# Side-chain replacements in a nanobody against an Oceanospirillales DUF3024 protein

The target is a DUF3024 domain-containing protein from Oceanospirillales.

Target sequence: MDKKISANPALLSLSEVASDAHLRIQQDFADINPVIGVMQGMRRMGIPADVMSIDCLQTRKRILIVLHDEHPGLIQYQYTFIDQDPGDDYQAVKNTDFNADVLYHWISEYFMK

Starting nanobody (VHH), numbered sequentially along the chain: QVQLQESGGGLVQPGGSLRLSCAASGFPLRRFYMSWVRQAPGEGREWVSTINPRSGSTYYADSVEGRFTIARDNVKNTLYLLMDSLKSDDTAVYYCARVSLRGSGDGYDYWGQGTQVTVSS

Co-folded model of the target and the binder:
Amino acid sequence: MDKKISANPALLSLSEVASDAHLRIQQDFADINPVIGVMQGMRRMGIPADVMSIDCLQTRKRILIVLHDEHPGLIQYQYTFIDQDPGDDYQAVKNTDFNADVLYHWISEYFMK
Amino acid sequence: QVQLQESGGGLVQPGGSLRLSCAASGFPLRRFYMSWVRQAPGEGREWVSTINPRSGSTYYADSVEGRFTIARDNVKNTLYLLMDSLKSDDTAVYYCARVSLRGSGDGYDYWGQGTQVTVSS
Repeated sequence: MDKKISANPALLSLSEVASDAHLRIQQDFADINPVIGVMQGMRRMGIPADVMSIDCLQTRKRILIVLHDEHPGLIQYQYTFIDQDPGDDYQAVKNTDFNADVLYHWISEYFMK
Repeated sequence: QVQLQESGGGLVQPGGSLRLSCAASGFPLRRFYMSWVRQAPGEGREWVSTINPRSGSTYYADSVEGRFTIARDNVKNTLYLLMDSLKSDDTAVYYCARVSLRGSGDGYDYWGQGTQVTVSS
């Protein structure tokens, strides 16, 4: 619905990292094509966060990434599934420690088994 | 099964107060963002308030901030909306709704039946 969500710098940076990691995954794993999405409407529901999903459609695995305004400088994430409600087990990394290599490892470790 | 059941609506004079309740079953409230959303006759749905499942932080639409309070009781698994200083513009059906992080639909995956609030002199 709202594709015009104002991009904050952290979300733009995350999107660039995700694009870079996606390209590298495709180069290294011929059968893997993760689907990346930004969940629309979070802020319209009063939630001060941006949420990205990275999905493996074959296995239904999902990496859920949350950039919450109340935790600036942190990237929260969890390993979950497309068809399940997220759990309580969020992990965190500092955005200064986060890059395409880190995300590549999350994707390859979780999606490749 | 997931169910949401609102109660506590009614007729009240301007400046009055009401407490709405939303009994949840089939899931624990402490795990999900929960919202109150209202709809006046002939109008679209308007977000009112949301509560963060982990921190308990509360968020409000500008039109109600300072007058309404969202709260929850995790033992009774019940969500509340405490409404003070009610105005005629607050007249609406009030729904509780569960926020979905699955990325489909309008962002809510379960809704209650609604409870009518009428503010009239």

All structures and binding effects here are computed predictions, not experimental measurements.

## S57T+L101F+R102S

The starting nanobody is the first template, the design each mutant is built from and compared with. Its CDR2 residue S57 grazes target E70, while in CDR3, L101 rests on target M42 and P86 and R102 forms a salt bridge with target D85.

The mutant underperforms in silico. F101 trades P86 for target V51, L64 and V66, S102 makes only a backbone hydrogen bond to target R62, and binder Y59 stops packing against E70. The lost charge pair may contribute, but no replacement is isolated.

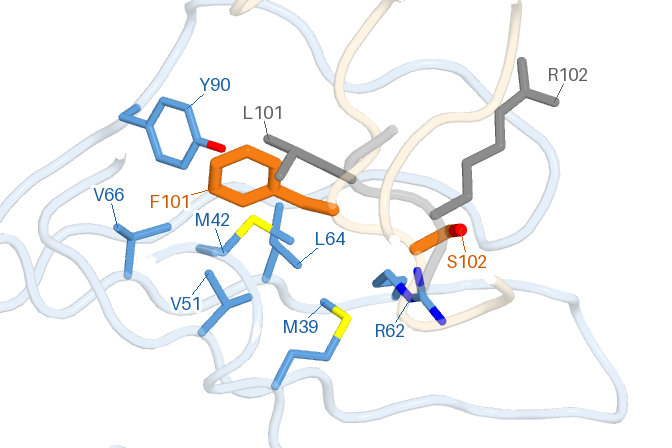
L101F+R102S near target M42, V51, R62 and L64, with old side chains gray, new ones orange and target residues blue. Here and below, any dashes link polar atoms that lie close in one sampled model; the description keeps to bonds found in a majority of the models.

## S35D+R54Y

Binder S35, in CDR1, brushes target M45, and R54, in CDR2, hydrogen-bonds to the backbone of target D88.

The predicted effect is strongly negative, and the mutant cannot be placed reliably. A carboxylate beside a greasy methionine could be costly, as could removing a positive charge near D88.

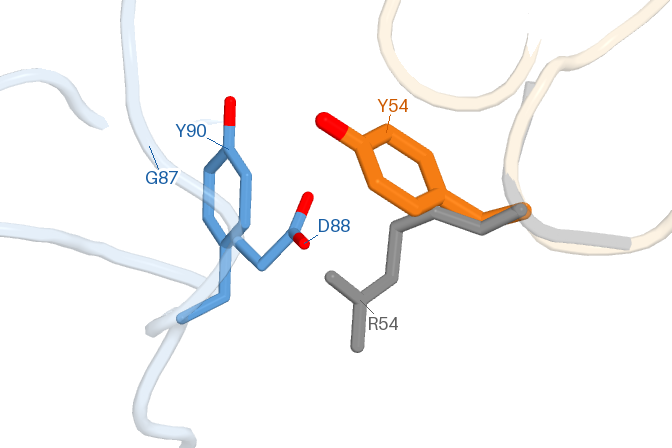
R54Y overlaid on the template's pose, beside target G87, D88 and Y90.

## R30K+R31N+L101I

In CDR1, R30 skims target D88 and R31 forms a salt bridge with it. Binder L101 contacts target M42 and P86.

This combination comes out behind in the prediction. I101 keeps both partners and adds target L64, but K30 has no lasting contact and N31 hardly reaches D88. Losing the salt bridge is a plausible cause.

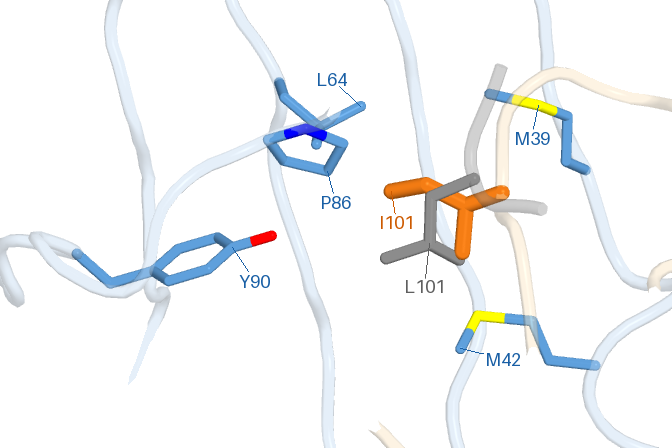
L101I among target M39, M42, L64 and P86.

## R31Y+Y33F+R98Y

Binder R31 and R98 (CDR3) pair with target D88 and D85, respectively. Y33, in CDR1, lies against target I47 and hydrogen-bonds to target H68.

By the model, this mutant is far less likely to bind. No dependable complex emerges, perhaps because two positive charges and a hydrogen-bonding hydroxyl disappear together.

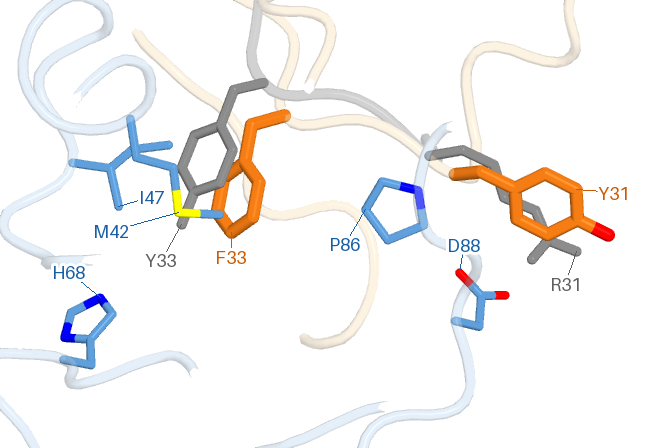
R31Y+Y33F with target I47, H68 and D88.

## R31Y

Here binder R31, which lies against target D88 and pairs with its charge, is replaced alone.

The predicted effect is negative. Y31 still leans on D88, and binder V99 gains contact with target M42, but the salt bridge is gone. In this template, contact with the aspartate apparently cannot substitute for an opposite charge.

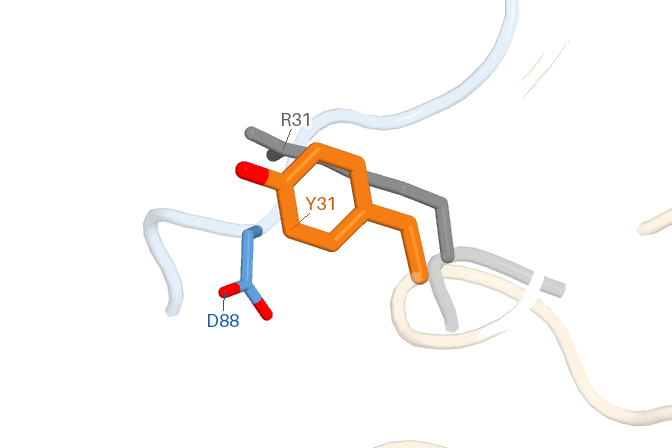
R31Y next to target D88.

## R54K+S55H+S57Y

All three positions are in CDR2. R54 bonds to the backbone of target D88, and the serines lightly touch target E70.

The mutant underperforms the template in silico. K54 preserves the backbone bond, H55 finds no stable partner, and Y57 settles against E70 while binder Y59 loses its packing there. The new ring may merely displace an existing contact.

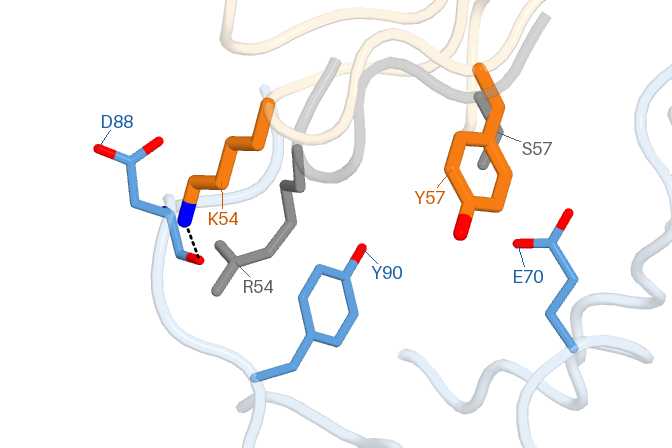
R54K+S57Y with target E70, D88 and Y90.

## Y59K+R102K

Y59, in CDR2, covers target G46, P48 and E70 and hydrogen-bonds to the last. Binder R102 pairs with target D85.

The prediction is essentially unchanged, so the template stays. K59 retains only G46, whereas K102 keeps the salt bridge and adds contact with target Q84 and a backbone bond to target R62. A loss at one site may cancel a gain at the other.

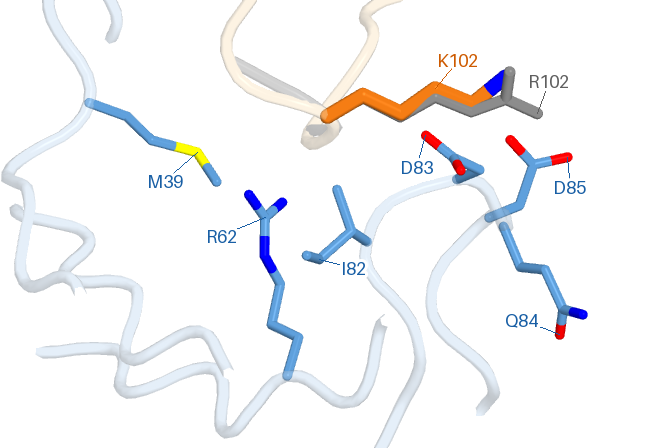
R102K near target R62, Q84 and D85.

## D106F+Y108F+D109L

In CDR3, D106 grazes target M45, Y108 rests on it, and D109 sits near the like charge of target D85.

Together these replacements are predicted to destabilize the complex. Both phenylalanines contact M45, F106 also reaches target G41, and L109 has no steady partner. Binder S100 and L101 gain hydrogen bonds to D85, so the contacts do not explain the decline.

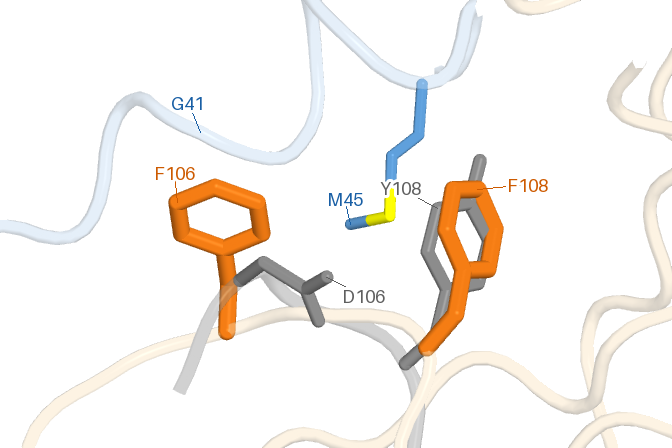
D106F+Y108F by target G41 and M45, with the template overlaid on the new pose.

## Y33K+G107R

Binder Y33 engages target I47 and H68, and G107, in CDR3, just reaches target M45.

This pair comes out far behind in the prediction, with no trustworthy binding mode. Both replacements put long, charged side chains beside hydrophobic residues, which probably offer little compensation for stripping water from those charges.

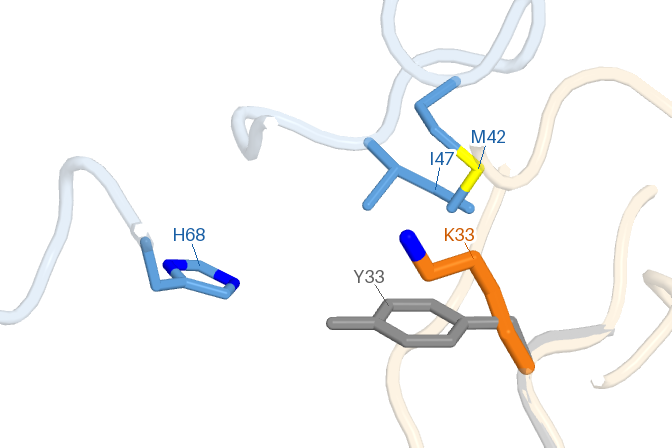
Y33K overlaid on the template's pose, near target M42, I47 and H68.

## Y59P+V99Q+R102A

Binder Y59 contacts target G46, P48 and E70. In CDR3, V99 sits against target M45 and I47, and R102 pairs with target D85.

Binding becomes much less likely, by the model, and the geometry is uncertain. Proline may distort the CDR2 strand, glutamine brings a polar group to a greasy patch, and alanine cannot form a salt bridge. Any of these could matter.

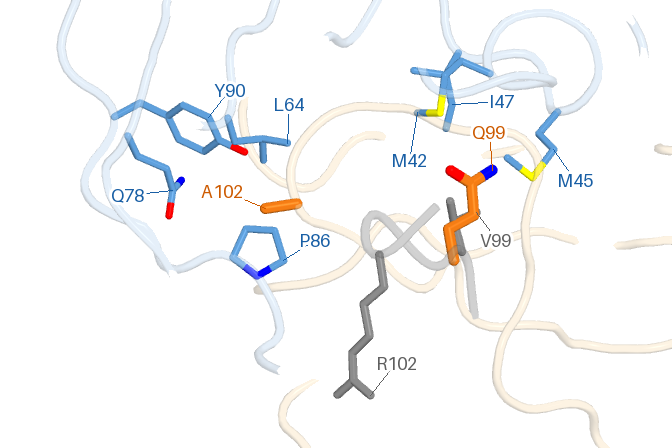
V99Q+R102A overlaid on the template's pose, with target M42, M45, I47 and P86.

## T50M

T50, in CDR2, hydrogen-bonds to the backbone of target M45 and touches target I47.

This single replacement is predicted to destabilize the complex severely, leaving no reliable arrangement. Methionine lacks the hydroxyl and is longer, so the position probably needs a small side chain that can bond to the backbone.

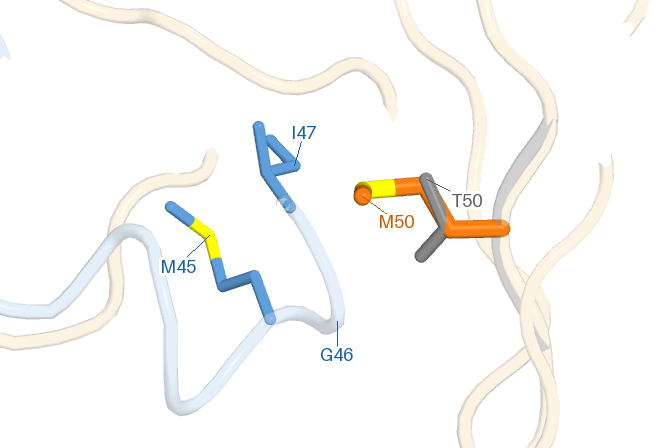
T50M overlaid on the template's pose, against target M45, G46 and I47.

## S35T+D106F

Binder S35 and D106 both make only glancing contact with target M45.

The mutant outperforms in silico and becomes the template. T35 remains peripheral, but F106 nestles against target M39, M42 and V51. Binder L101 gains a backbone bond to target D85, and R102 spreads onto target D83 and Q84. Exchanging a charge for a nonpolar group on this patch is the likeliest reason, although T35 may contribute. D106F sits differently alongside Y108F+D109L, so context seems to matter.

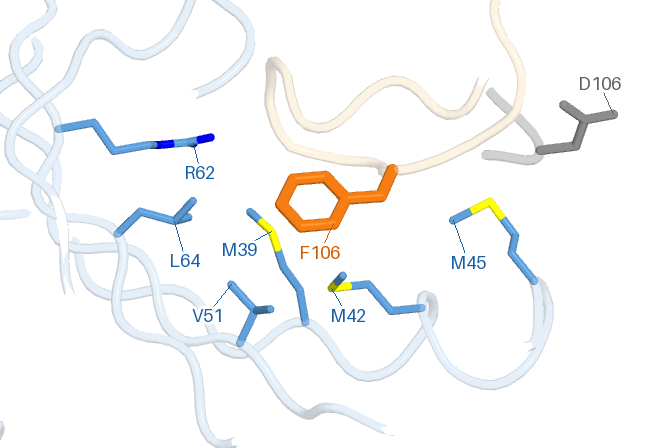
D106F near target M39, M42 and V51, with the earlier binder overlaid on the new pose.

## L101M

Binder L101 now contacts target M42 and P86 and bonds through its backbone to target D85.

The predicted effect is neutral, and leucine stays. M101 keeps P86 and the backbone bond but loses M42, while binder F106 picks up target M45. Another flexible, similarly sized hydrophobic residue seems acceptable here.

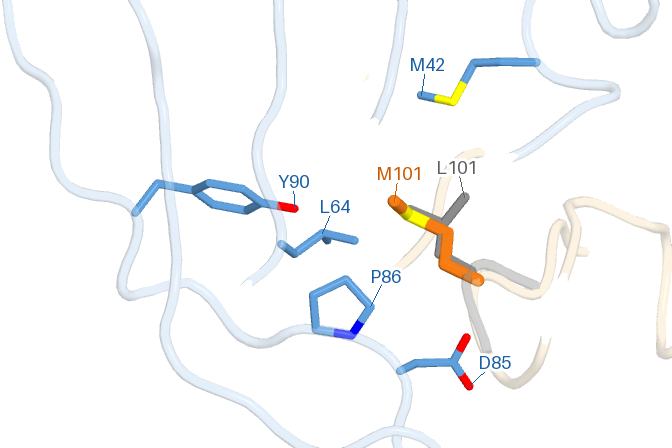
L101M with target M42, D85 and P86.

## V99L

Binder V99 fits against target M45 and I47.

Leucine comes out behind in the prediction. Despite being larger, it only skims those residues and target M42. Some contacts form elsewhere, but binder R31 loses its salt bridge to target D88 and F106 leaves target V51. Valine's compact shape probably lets the surrounding loops seat better.

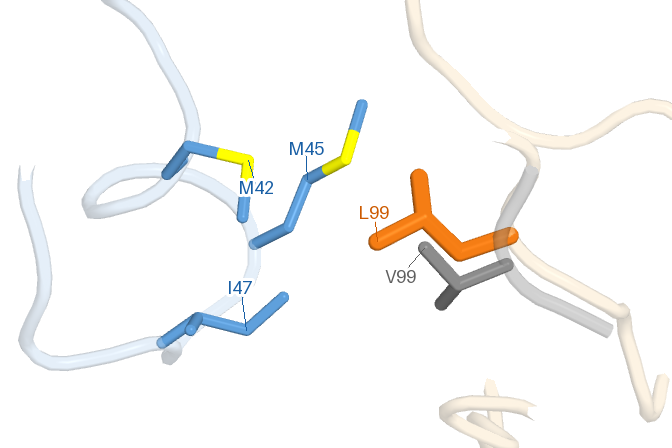
V99L facing target M42, M45 and I47.

## Y33M+T50I+Y108M

Binder Y33 lies on target I47, T50 bonds to the backbone of target M45, and Y108 rests against M45.

The mutant underperforms heavily in silico and has no convincing docked structure. Isoleucine, like methionine earlier, removes the hydroxyl at position 50, though losing two aromatic rings may also hurt.

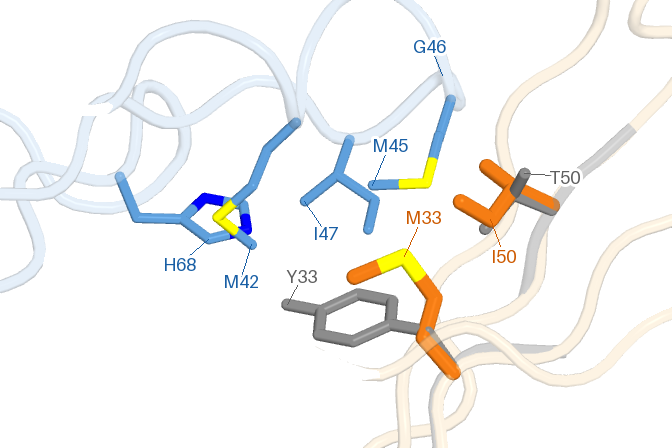
Y33M+T50I overlaid on the template's pose, near target M45, I47 and H68.

## R102K

Binder R102 runs along target D83, Q84 and D85, forming a salt bridge with D85.

The predicted effect is positive, and K102 joins the template. Lysine touches the same three residues, although the salt bridge is absent from this structure. It keeps a positive charge by an acidic loop, but the contacts do not show why it is preferred to arginine.

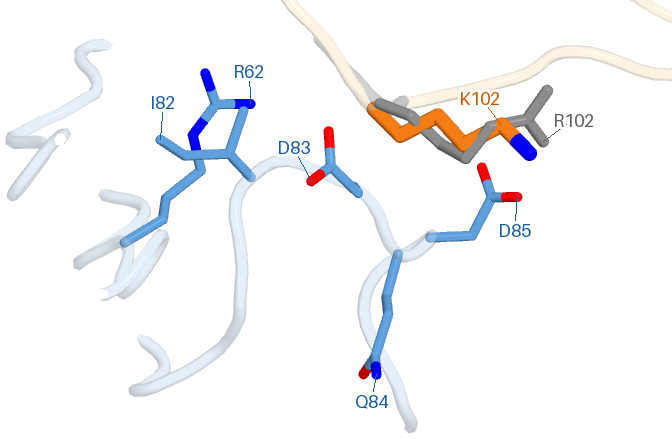
R102K alongside target D83, Q84 and D85.

## Y108E

Binder Y108 leans on target M45.

With glutamate here, the nanobody is far less likely to bind, by the model. E108 still contacts M45, and binder Y33, R54 and R98 even regain polar interactions. The contacts alone do not account for the drop, but a carboxylate is presumably a poor substitute for a ring covering methionine.

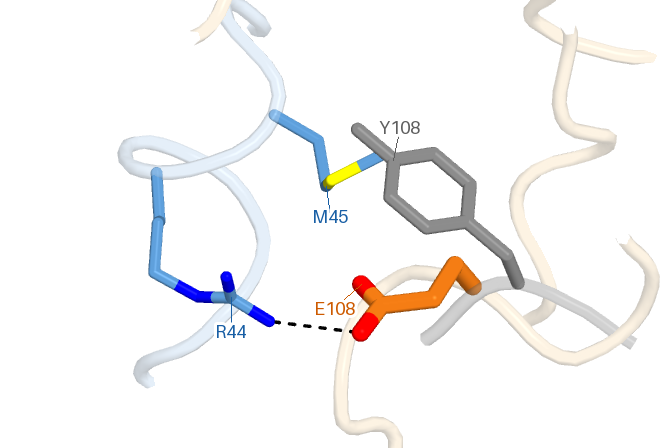
Y108E beside target R44 and M45.

## S104P+G105D+F106A

In CDR3, S104 and G105 brush target M39, while F106 sits on target M39, M42 and V51.

The mutant comes out ahead in the prediction, and all three replacements are kept. D105 contacts target M39 and Q40, hydrogen-bonds to the backbone of target Q40 and G41, and forms a salt bridge with target R44. A106 fits against target G41 and M42, P104 stays marginal, and binder L101 gains target M39 and R62. The aspartate's network may outweigh the lost ring, and proline may stiffen the loop, but their effects cannot be separated.

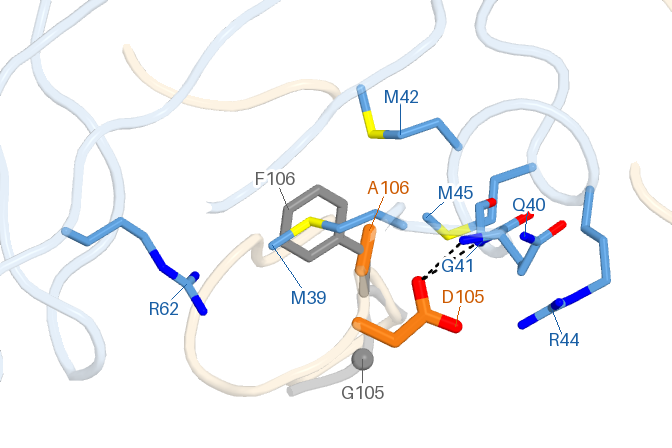
G105D+F106A with target M39, Q40, G41, M42 and R44.

## R54N+S100H

In this template, binder R54 lies against target Y90, and S100, in CDR3, hydrogen-bonds to target D85.

The pair is predicted to destabilize the complex and is not kept. N54 only grazes target D88, and H100 scarcely touches D85. Asparagine may be too short to reach Y90, and histidine too bulky to reproduce serine's bond.

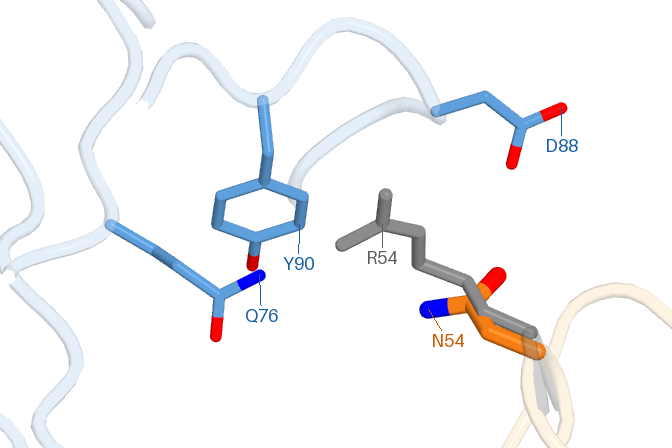
R54N near target Q76, D88 and Y90.

## The final design and what the predictions favor

The best design overall carries S35T+R102K+S104P+G105D+D106A. It far outperforms the starting nanobody in silico, and its interface is confidently predicted, with K102 forming a salt bridge to target D85.

Final sequence: QVQLQESGGGLVQPGGSLRLSCAASGFPLRRFYMTWVRQAPGEGREWVSTINPRSGSTYYADSVEGRFTIARDNVKNTLYLLMDSLKSDDTAVYYCARVSLKGPDAGYDYWGQGTQVTVSS

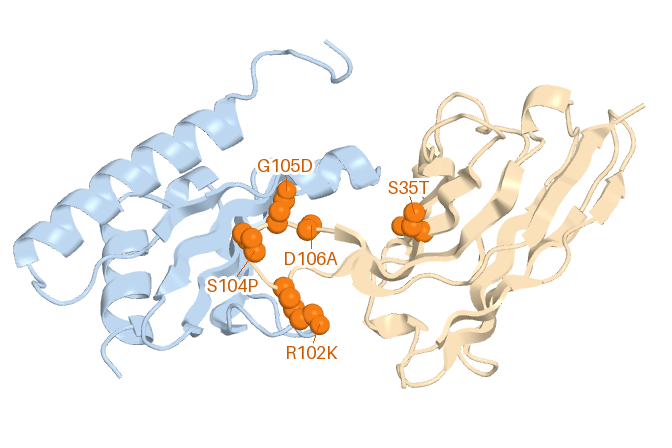
The whole final complex, with the target pale blue, the binder pale orange and side chains that differ from the start as orange spheres.

Around target M45 and I47, the predictions favor a close, uncharged fit: aromatic rings at binder positions 33 and 108, compact valine at 99, and threonine at 50. T50 and the unvaried framework residue W47 both bond to the backbone of M45. Next to this core, binder Y59 engages target P48, H68 and E70, and position 101 accepts leucine or methionine against target P86.

Toward the target's acidic D83 to D88 loop, they favor lysine at binder 102 and support keeping S100, R31 and R54, although R31 has no firm contact in the final structure. At target M39 to R44, the favored combination is binder P104, D105 and A106, with the aspartate meeting both backbone groups and an opposite charge.

The predictions argue against new charges beside target M45 and I47, larger side chains at binder 50 or 99, and removing positive charges near the acidic loop. The evidence is most direct at positions 31, 50, 99, 101, 102 and 108, where replacements are tested alone.